The target is an Hpt domain-containing protein from Paracoccus sulfuroxidans, with the sequence: MIDWARIVELRDEVGEEEFSPLLELFLDEIESVIMRLPHNDADRMWRDLHFLKGCARNLGFRSLGCLCEAGERQCARNPLAGLRIADVLSCYAESKLLLMRDLSRHDLSQPQARPA

The starting binder is a 75-residue minibinder: SKSFRLLIEMLARALIFARKFYLRIRARSGGRVSEAHIIAAAPRVLPFLIRMFLDMYPDYVDARDDDDDDDDDSQ

The two are predicted to dock like this:
């Protein structure tokens, strides 16, 4: 579900100080887009799924990335037989839960986590 | 052309994302970002953001047809 090697690579690529705010931004952007997915515009649905795929792959949310890729292909071929939004939301929620639960096990915890 | 419009949309979205990222870094740094911090971080962060947005926008269902003049061998 999560590509932890990719997440470690992301931290090393952008730097430790930049990793936490980048991670937070990715999560906020993903959530914002998922909340907008319930719409009837197939082109906008495709664009949003494409954006989600990119965010998920860069963050290491492997399962979410695969789901969004399948959904964007369905939107292009048959918009009416599209991806269920509940499945996207469930996949994201599970991915976020695993990320937050296991972050310390992969040595990705914030070294200066705020007390509040 | 559609390639030009797509490029403009990509740049606009990239700027918005980059601004949001900068603001988050600034908030974590006590409301300021030093020039030294930007210079140290930019070589790592900017290529990542550019690659991410290029991947996101040229890669829709028909994005590779004539989107960036990377056509097949014929028009």
């Amino acid at each position: 579900m999560i590509d932890w090697a990719r997440i470690v690579e992301l931290r090393d690529e952008v730097g430790e100080e930049e990793f936490s705010p980048l991670l937070e931004l990715f999560l906020d952007e993903i959530e914002s887009v998922i909340m907008r997915l319930p719409h009837n515009d197939a082109d906008r649905m495709w664009r949003d799924l494409h954006f989600l795929k990119g965010c998920a792959r860069n963050l290491g949310f492997r399962s979410l990335g695969c789901l969004c890729e399948a959904g964007e292909r369905q939107c292009a071929r048959n918009p009416l037989a599209g991806l269920r939004i509940a499945d996207v939301l469930s996949c994201y929620a599970e991915s976020k839960l695993l990320l937050m639960r296991d972050l310390s096990r992969h040595d990705l915890s914030q070294p200066q986590a705020r007390p509040a | 052309s559609k390639s030009f419009r797509l490029l403009i949309e990509m740049l606009a979205r990239a700027l918005i994302f980059a601004r949001k990222f900068y603001l988050r870094i600034r908030a974590r740094s006590g409301g300021r970002v030093s020039e030294a911090h930007i210079i140290a971080a930019a070589p790592r962060v900017l290529p990542f953001l550019i690659r991410m947005f290029l991947d996101m926008y040229p890669d829709y269902v028909d994005a590779r047809d004539d989107d960036d003049d990377d056509d097949d061998d014929s028009q």

The site is mostly helical. Its nonpolar residues include L10, V14, P21, L22, L25, F26 and F51, flanked by the acidic E13, E18, E24, D28 and E29. The binder meets this surface with two helices, the first presenting positions such as 17, 21 and 24, the second 44, 48 and 52. All structures and binding outcomes here are computed, with no experimental measurement behind them. Each variant is made from the best design so far, called the template, and compared with it.

## Variant 1: A27R and D59E

The binder's A27, in helix 1, has no lasting contact with the target, and its loop residue D59 only grazes target W46. The pair amounts to a neutral change in predicted binding, and the template stays. R27 still finds no partner, and E59 brushes target H50 instead. Both positions seem too peripheral for these mutations to matter.

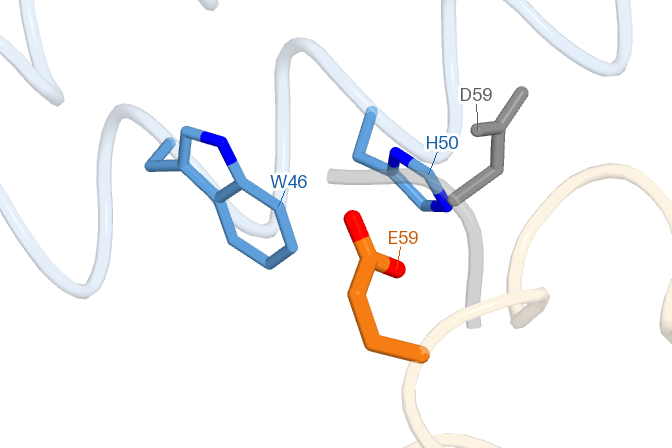
D59E near target W46 and H50, with the old binder laid onto the new pose, the old side chain in gray, the new one in orange and target residues in blue. In every panel, a dashed line is a polar contact in that particular model; only those that persist from model to model count as bonds in the text.

## Variant 2: F17V and K20S

In helix 1, F17 lies against target L22, L25, F26 and E29, while K20 touches L25 and forms a salt bridge with E29. These mutations make predicted binding weaker and are dropped. The variant cannot be placed on the target with confidence. Losing a broad ring and a charge pair together is a plausible cause, though their shares cannot be separated.

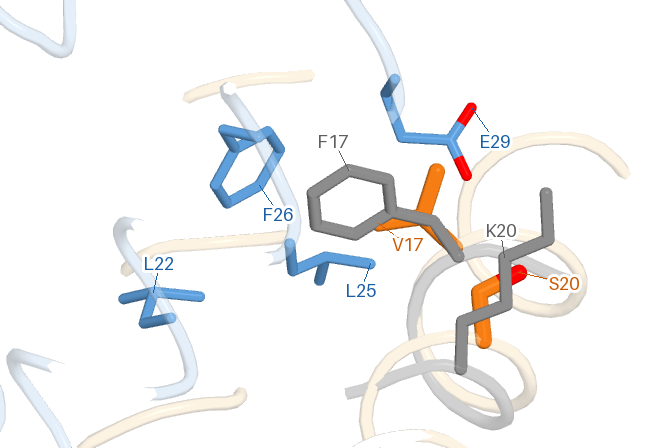
F17V and K20S beside target L22, L25, F26 and E29.

## Variant 3: F17W and F48V

F17 shares target L22 and F26 with the binder's F48, which also reaches L10, V14 and N58 from helix 2. This variant is predicted to bind about as tightly as the template, which is retained. W17 covers target L25, F26, E29 and F51, while V48 reaches only E13 and V14. The binder's M56 and P58 add contacts, but E9 loses its salt bridge to target R47, and M56 its backbone hydrogen bond to target H50. A gain from the larger ring may offset a loss at position 48.

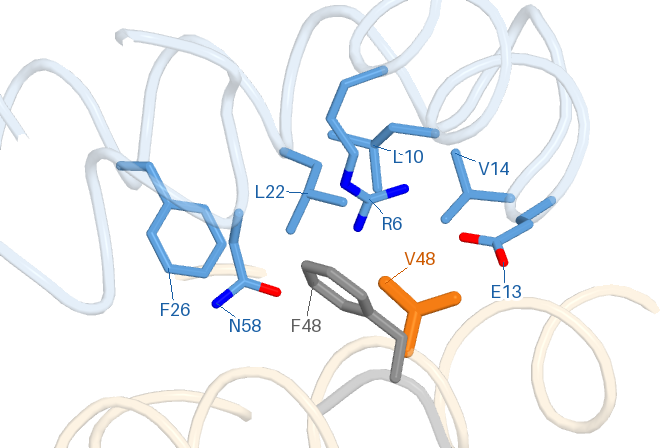
F48V among target R6, L10, E13, V14, L22, F26 and N58.

## Variant 4: A27G

The binder's A27 makes no steady contact across the interface. The predicted effect is neutral, and the mutation is not kept. G27 is equally uninvolved, although the binder's F48 loses touch with target N58. Glycine generally destabilizes a helix, but no clear cost appears here.

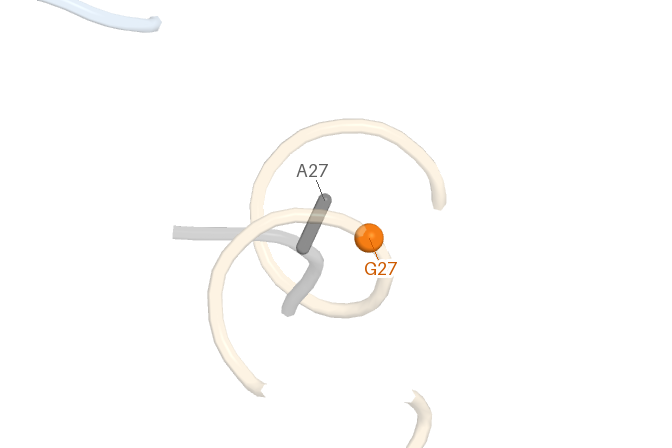
A27G, with no target residue close enough to draw.

## Variant 5: F17N and V45D

F17 rests on the patch around target L25 and F26, and V45, in helix 2, sits against target E18. The pair weakens predicted binding and is discarded. No reliable binding geometry emerges. Asparagine offers a small polar group to a largely nonpolar surface, and aspartate would bring a negative charge close to E18, so either could be responsible.

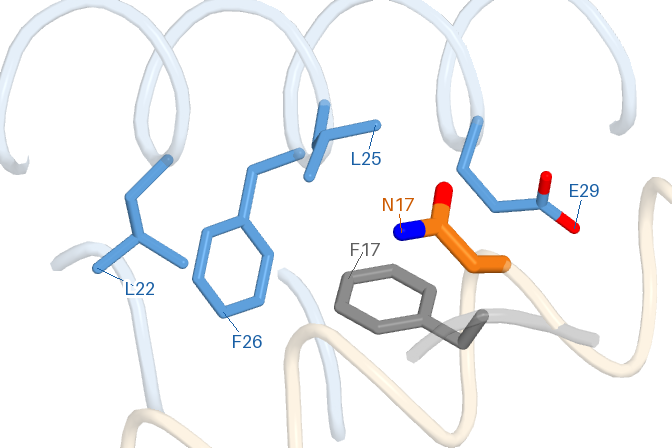
F17N with target L22, L25, F26 and E29.

## Variant 6: R24I

The binder's R24, in helix 1, lies along target P21, E24 and L25 and forms salt bridges with E24 and D28. The variant is predicted to bind more tightly and becomes the template. I24 gives up both bridges but keeps the contacts with P21, E24 and L25. The binder's F17 and F53 now reach target F51 and its R28 meets target S20, while F48 loses target N58. Exposed salt bridges often contribute little because water competes for the charges, and a compact hydrocarbon probably covers the proline and leucine better.

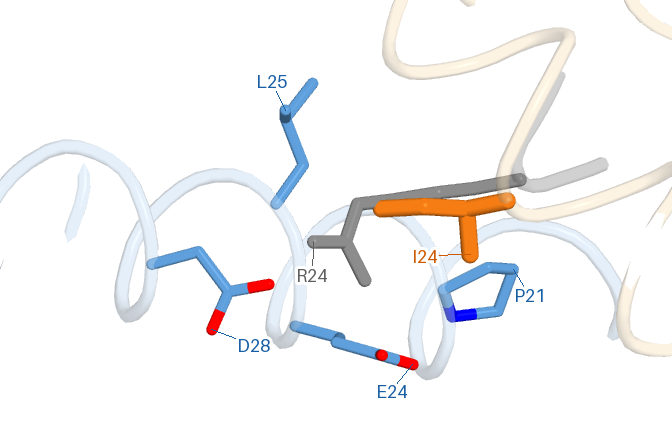
R24I against target P21, E24, L25 and D28.

## Variant 7: R28Y and M56Y

R28, in helix 1, touches target P21, hydrogen-bonds to S20 and pairs with E24. M56, in helix 2, lies against target F51, G54 and C55, with a backbone hydrogen bond to H50. The prediction is a large setback, leaving the template unchanged. The binder's position becomes uncertain. Tyrosine cannot reproduce the arginine's salt bridge, and its rigid ring may fit poorly where the flexible methionine lies.

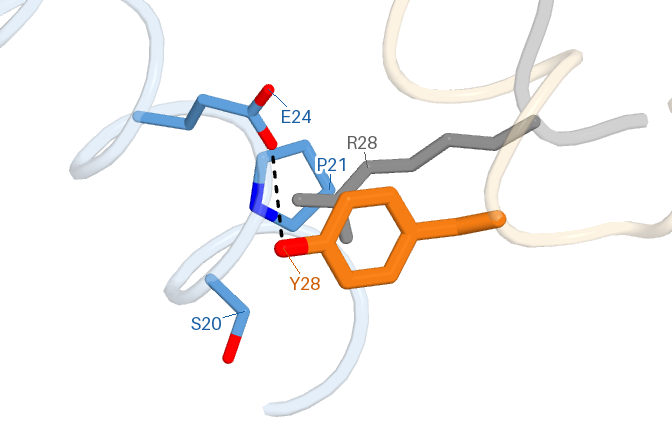
R28Y near target S20, P21 and E24.

## Variant 8: F17E and V45L

In this template F17 contacts target L25, F26, E29 and F51, and V45 still meets target E18. These mutations make predicted binding far weaker and are set aside. There is no dependable model of the complex. A carboxylate among nonpolar groups and beside target E29 is the likelier culprit, but the extra bulk of L45 may contribute.

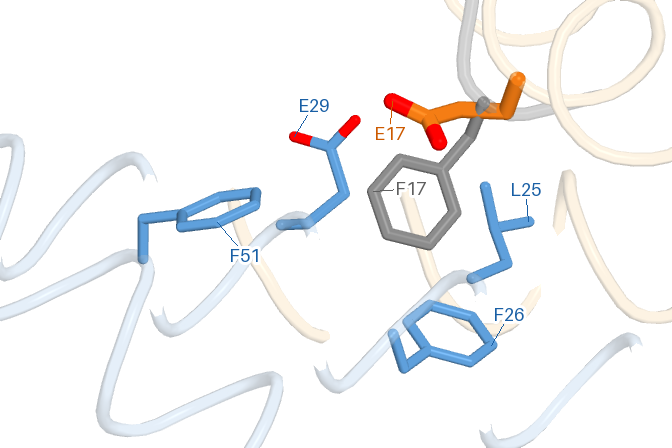
F17E facing target L25, F26, E29 and F51.

## Variant 9: R28M and F48Y

R28 makes its polar links to target S20 and E24, while F48 nestles among target L10, E13, V14, L22 and F26. The variant is predicted to bind far less tightly than the template and is not kept. It settles into no convincing orientation. Methionine forfeits the charge pair, and tyrosine may push a hydroxyl into a mostly nonpolar pocket. Neither effect is isolated.

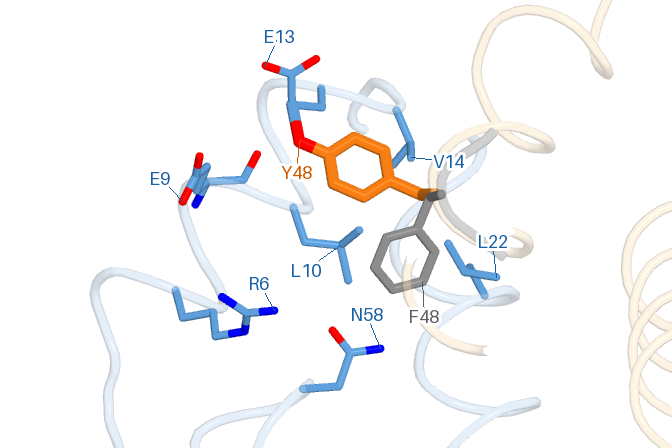
F48Y surrounded by target R6, E9, L10, E13, V14, L22 and N58.

## Variant 10: E9W and F17R

The binder's E9, in helix 1, now only skims target R47, while F17 covers target L25, F26, E29 and F51. The result is a large predicted setback, and the template stands. The complex cannot be modelled confidently. Arginine might in principle pair with target E29, but it is probably a poor cover for the nonpolar residues alongside. The part played by W9 is unknown.

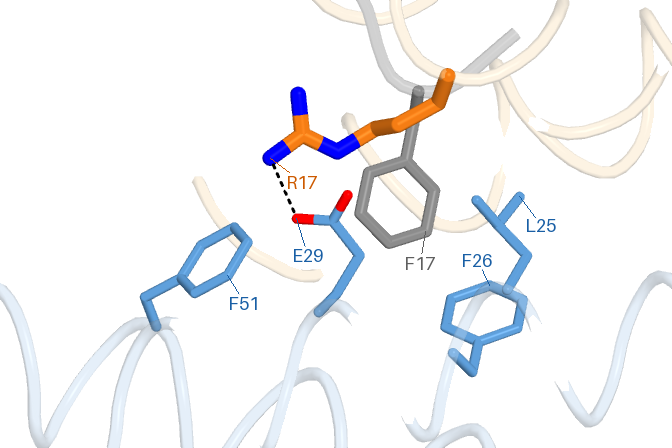
F17R beside target L25, F26, E29 and F51.

## Variant 11: V33K and R44K

V33 sits in a binder loop with no regular target partner, and R44, in helix 2, touches target V14. The pair makes predicted binding stronger and is carried forward. K33 remains unengaged, whereas K44 touches both V14 and E18. New salt bridges join the binder's R13 to target D48 and its K20 to target D28, and its E9 moves against target R47. Meanwhile, the binder's F21 loses target E18 and L22, and its H37 loses a hydrogen bond to E18. Added positive charge may suit this acidic site, but neither mutation can be credited alone.

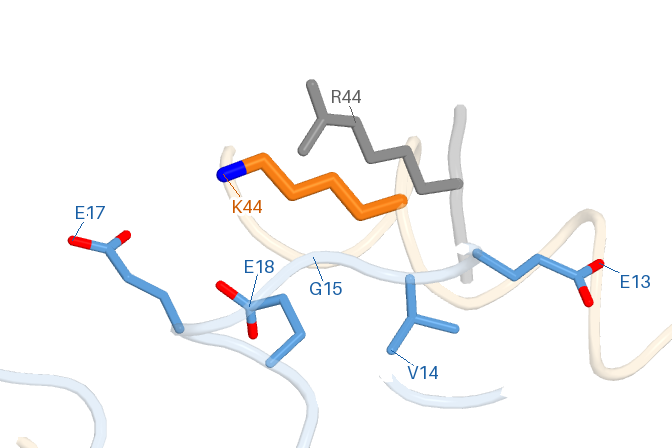
R44K near target E13, V14, G15, E17 and E18.

## Variant 12: F17L and K44Y

F17 spans target L25, F26, E29 and F51, and K44 lies against target V14 and E18. This variant is expected to bind much less tightly than the template and is dropped. Its placement is unreliable. Leucine is nonpolar but may lack the breadth of an aromatic ring, and Y44 removes a positive charge beside target E18.

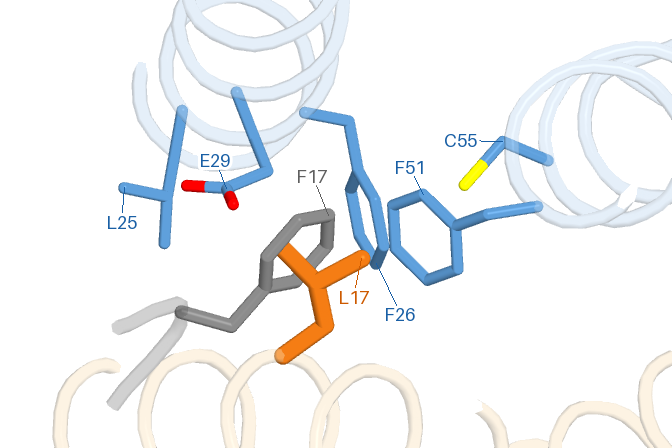
F17L with target L25, F26, E29, F51 and C55.

## Variant 13: K33R and F48I

The loop residue K33 has no stable partner, while F48 contacts target L10, E13, V14, L22 and F26. The prediction is a setback, so the template stays. R33 also stays free, and I48 keeps L10, E13 and V14 but falls short of L22 and F26. That lost reach is the likely cost. V48 has a similar shortfall in variant 3, where W17 may compensate.

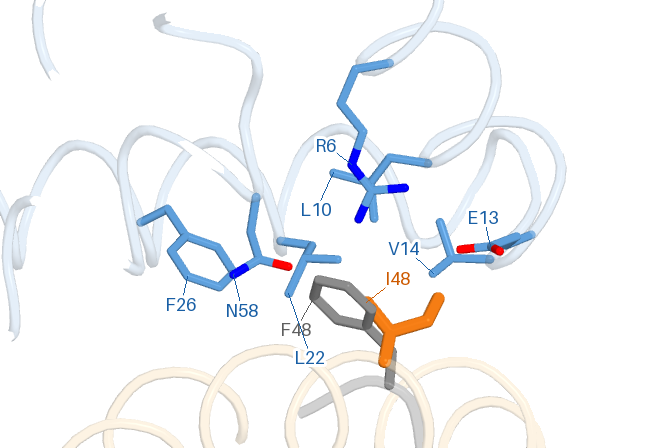
F48I among target R6, L10, E13, V14, L22, F26 and N58.

## Variant 14: I25V

The binder's I25, in helix 1, touches target P21. The mutation weakens predicted binding and is not adopted. V25, one carbon smaller, holds no steady contact with the target. Covering this proline appears to be worthwhile even through a single small contact.

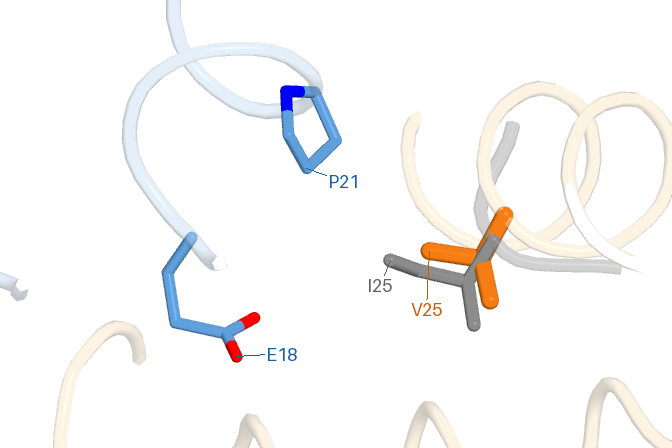
I25V near target E18 and P21.

## Variant 15: F17W and P43K

F17 lies on target L25, F26, E29 and F51, while P43, in helix 2, has no consistent target contact. The variant is predicted to bind more tightly and becomes the template. W17 keeps all four partners and adds target C55, and K43 stays clear of the target. The binder's F21 regains target E18 and L22, and its K44 forms a salt bridge with E18, although the bridges to target R47 and D48 disappear. The larger ring probably fills the patch better, but replacing a proline may also steady helix 2, so the gain belongs to the pair.

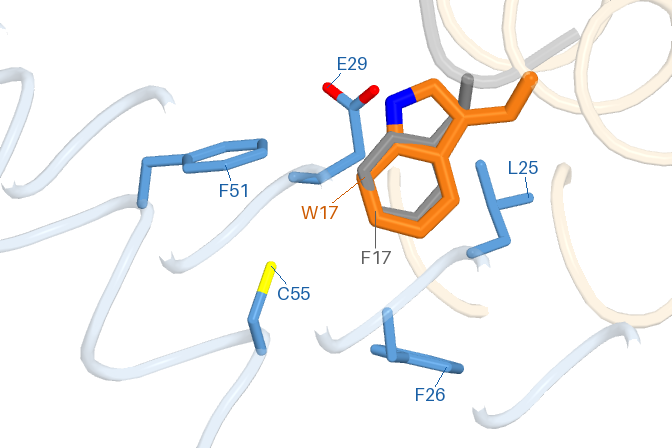
F17W against target L25, F26, E29, F51 and C55.

## Variant 16: M10Y and A41S

M10, in helix 1, makes no lasting target contact, and A41, in helix 2, is just within reach of target E18. The predicted outcome is a setback, and neither mutation is kept. Y10 finds no partner, but S41 touches and hydrogen-bonds to E18. The binder's H37 gains a hydrogen bond to target E17, while its Y57 loses target H50. These contacts do not readily explain the decline.

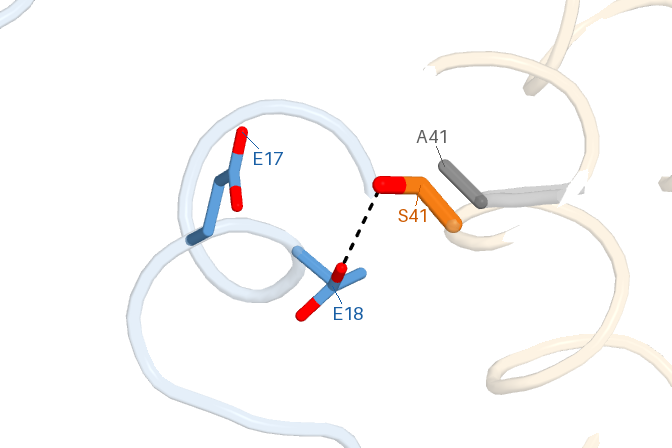
A41S near target E17 and E18.

## Variant 17: I24T

The binder's I24 covers target P21, E24 and L25. The mutation makes predicted binding weaker, and isoleucine stays. T24 retains P21 and E24 but loses L25. Threonine is branched like isoleucine, yet smaller and more polar. Together with R24I, this suggests that the position favors a nonpolar side chain long enough to reach L25.

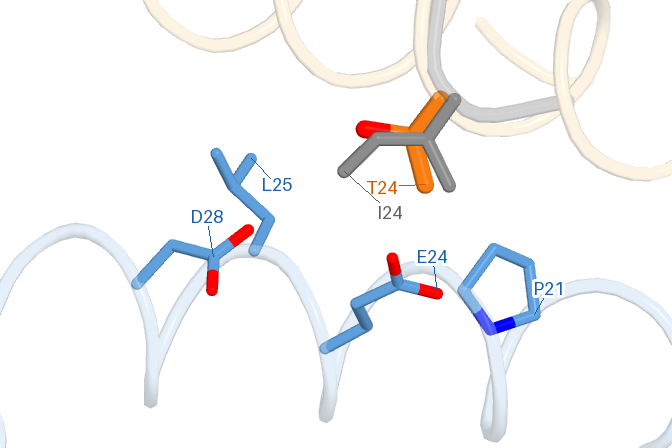
I24T beside target P21, E24, L25 and D28.

## Variant 18: L15Y and A41S

L15, in helix 1, has no steady partner on the target, and A41 lightly brushes target E18. The variant is predicted to bind far less tightly than the template and is discarded. Y15 makes no regular contact, and S41 again hydrogen-bonds to E18. The binder's K33, L49 and M52 gain contacts, but its W17 loses target C55, K20 loses its close contact with target E29, and F53 loses target F51. Tyrosine may disturb the binder's own packing. Serine, a weaker helix former than alanine, could also contribute in both variants that carry it.

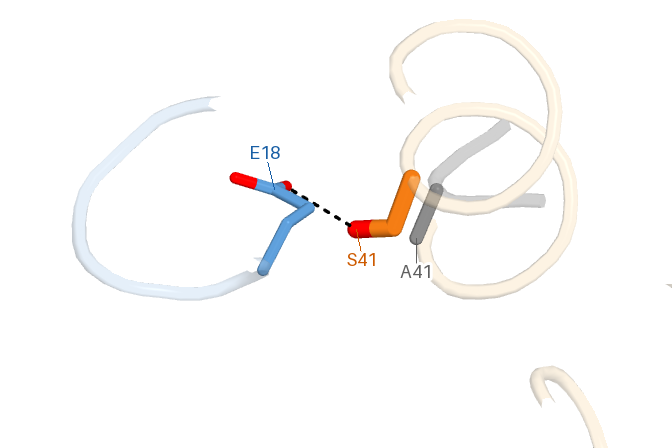
A41S next to target E18.

## What the target wants

The best design overall is variant 15, which carries F17W, R24I, V33K, P43K and R44K. Its interface is modelled with confidence, and it is predicted to bind far better than the starting binder.

Its sequence is: SKSFRLLIEMLARALIWARKFYLIIRARSGGRKSEAHIIAAAKKVLPFLIRMFLDMYPDYVDARDDDDDDDDDSQ

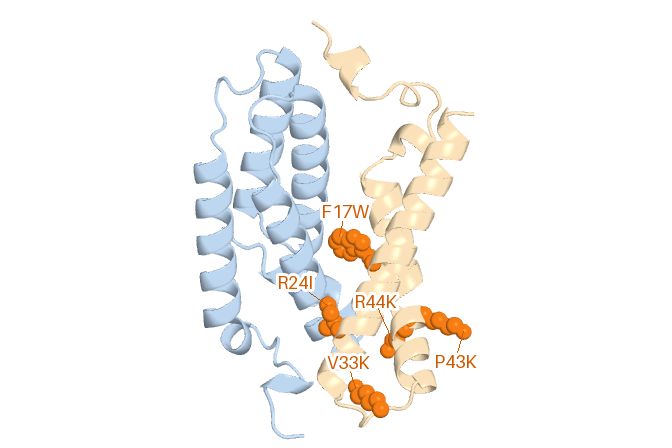
The whole final complex, with the target in pale blue, the binder in pale orange and the side chains that differ from the start as orange spheres.

The predictions favor large aromatic side chains at two binder positions. Tryptophan at 17 spans target L25, F26, F51 and C55, and phenylalanine at 48 reaches from target L10 and V14 to L22 and F26. Isoleucines at 24 and 25 cover target P21, with I24 extending to L25, and single mutations support both choices. The binder's F21, V45, M52, F53 and M56 complete the nonpolar face, though their individual contributions are untested.

Around that face, the models place positive side chains against the target's acids: K20 with target E29, R28 with E24, K44 with E18 and R51 with E13. Charge pairing does not always come first, since position 24 does better with isoleucine than with two salt bridges.

The predictions argue against shrinking the side chains at 24 and 25. With less certainty, because these mutations come in pairs, they also disfavor nonaromatic residues at 17, replacement of R28 or F48, serine at 41, and tyrosine at 10 or 15. An added hydrogen bond at the rim does not by itself signal better predicted binding, and keeping the nonpolar patch covered appears to matter more.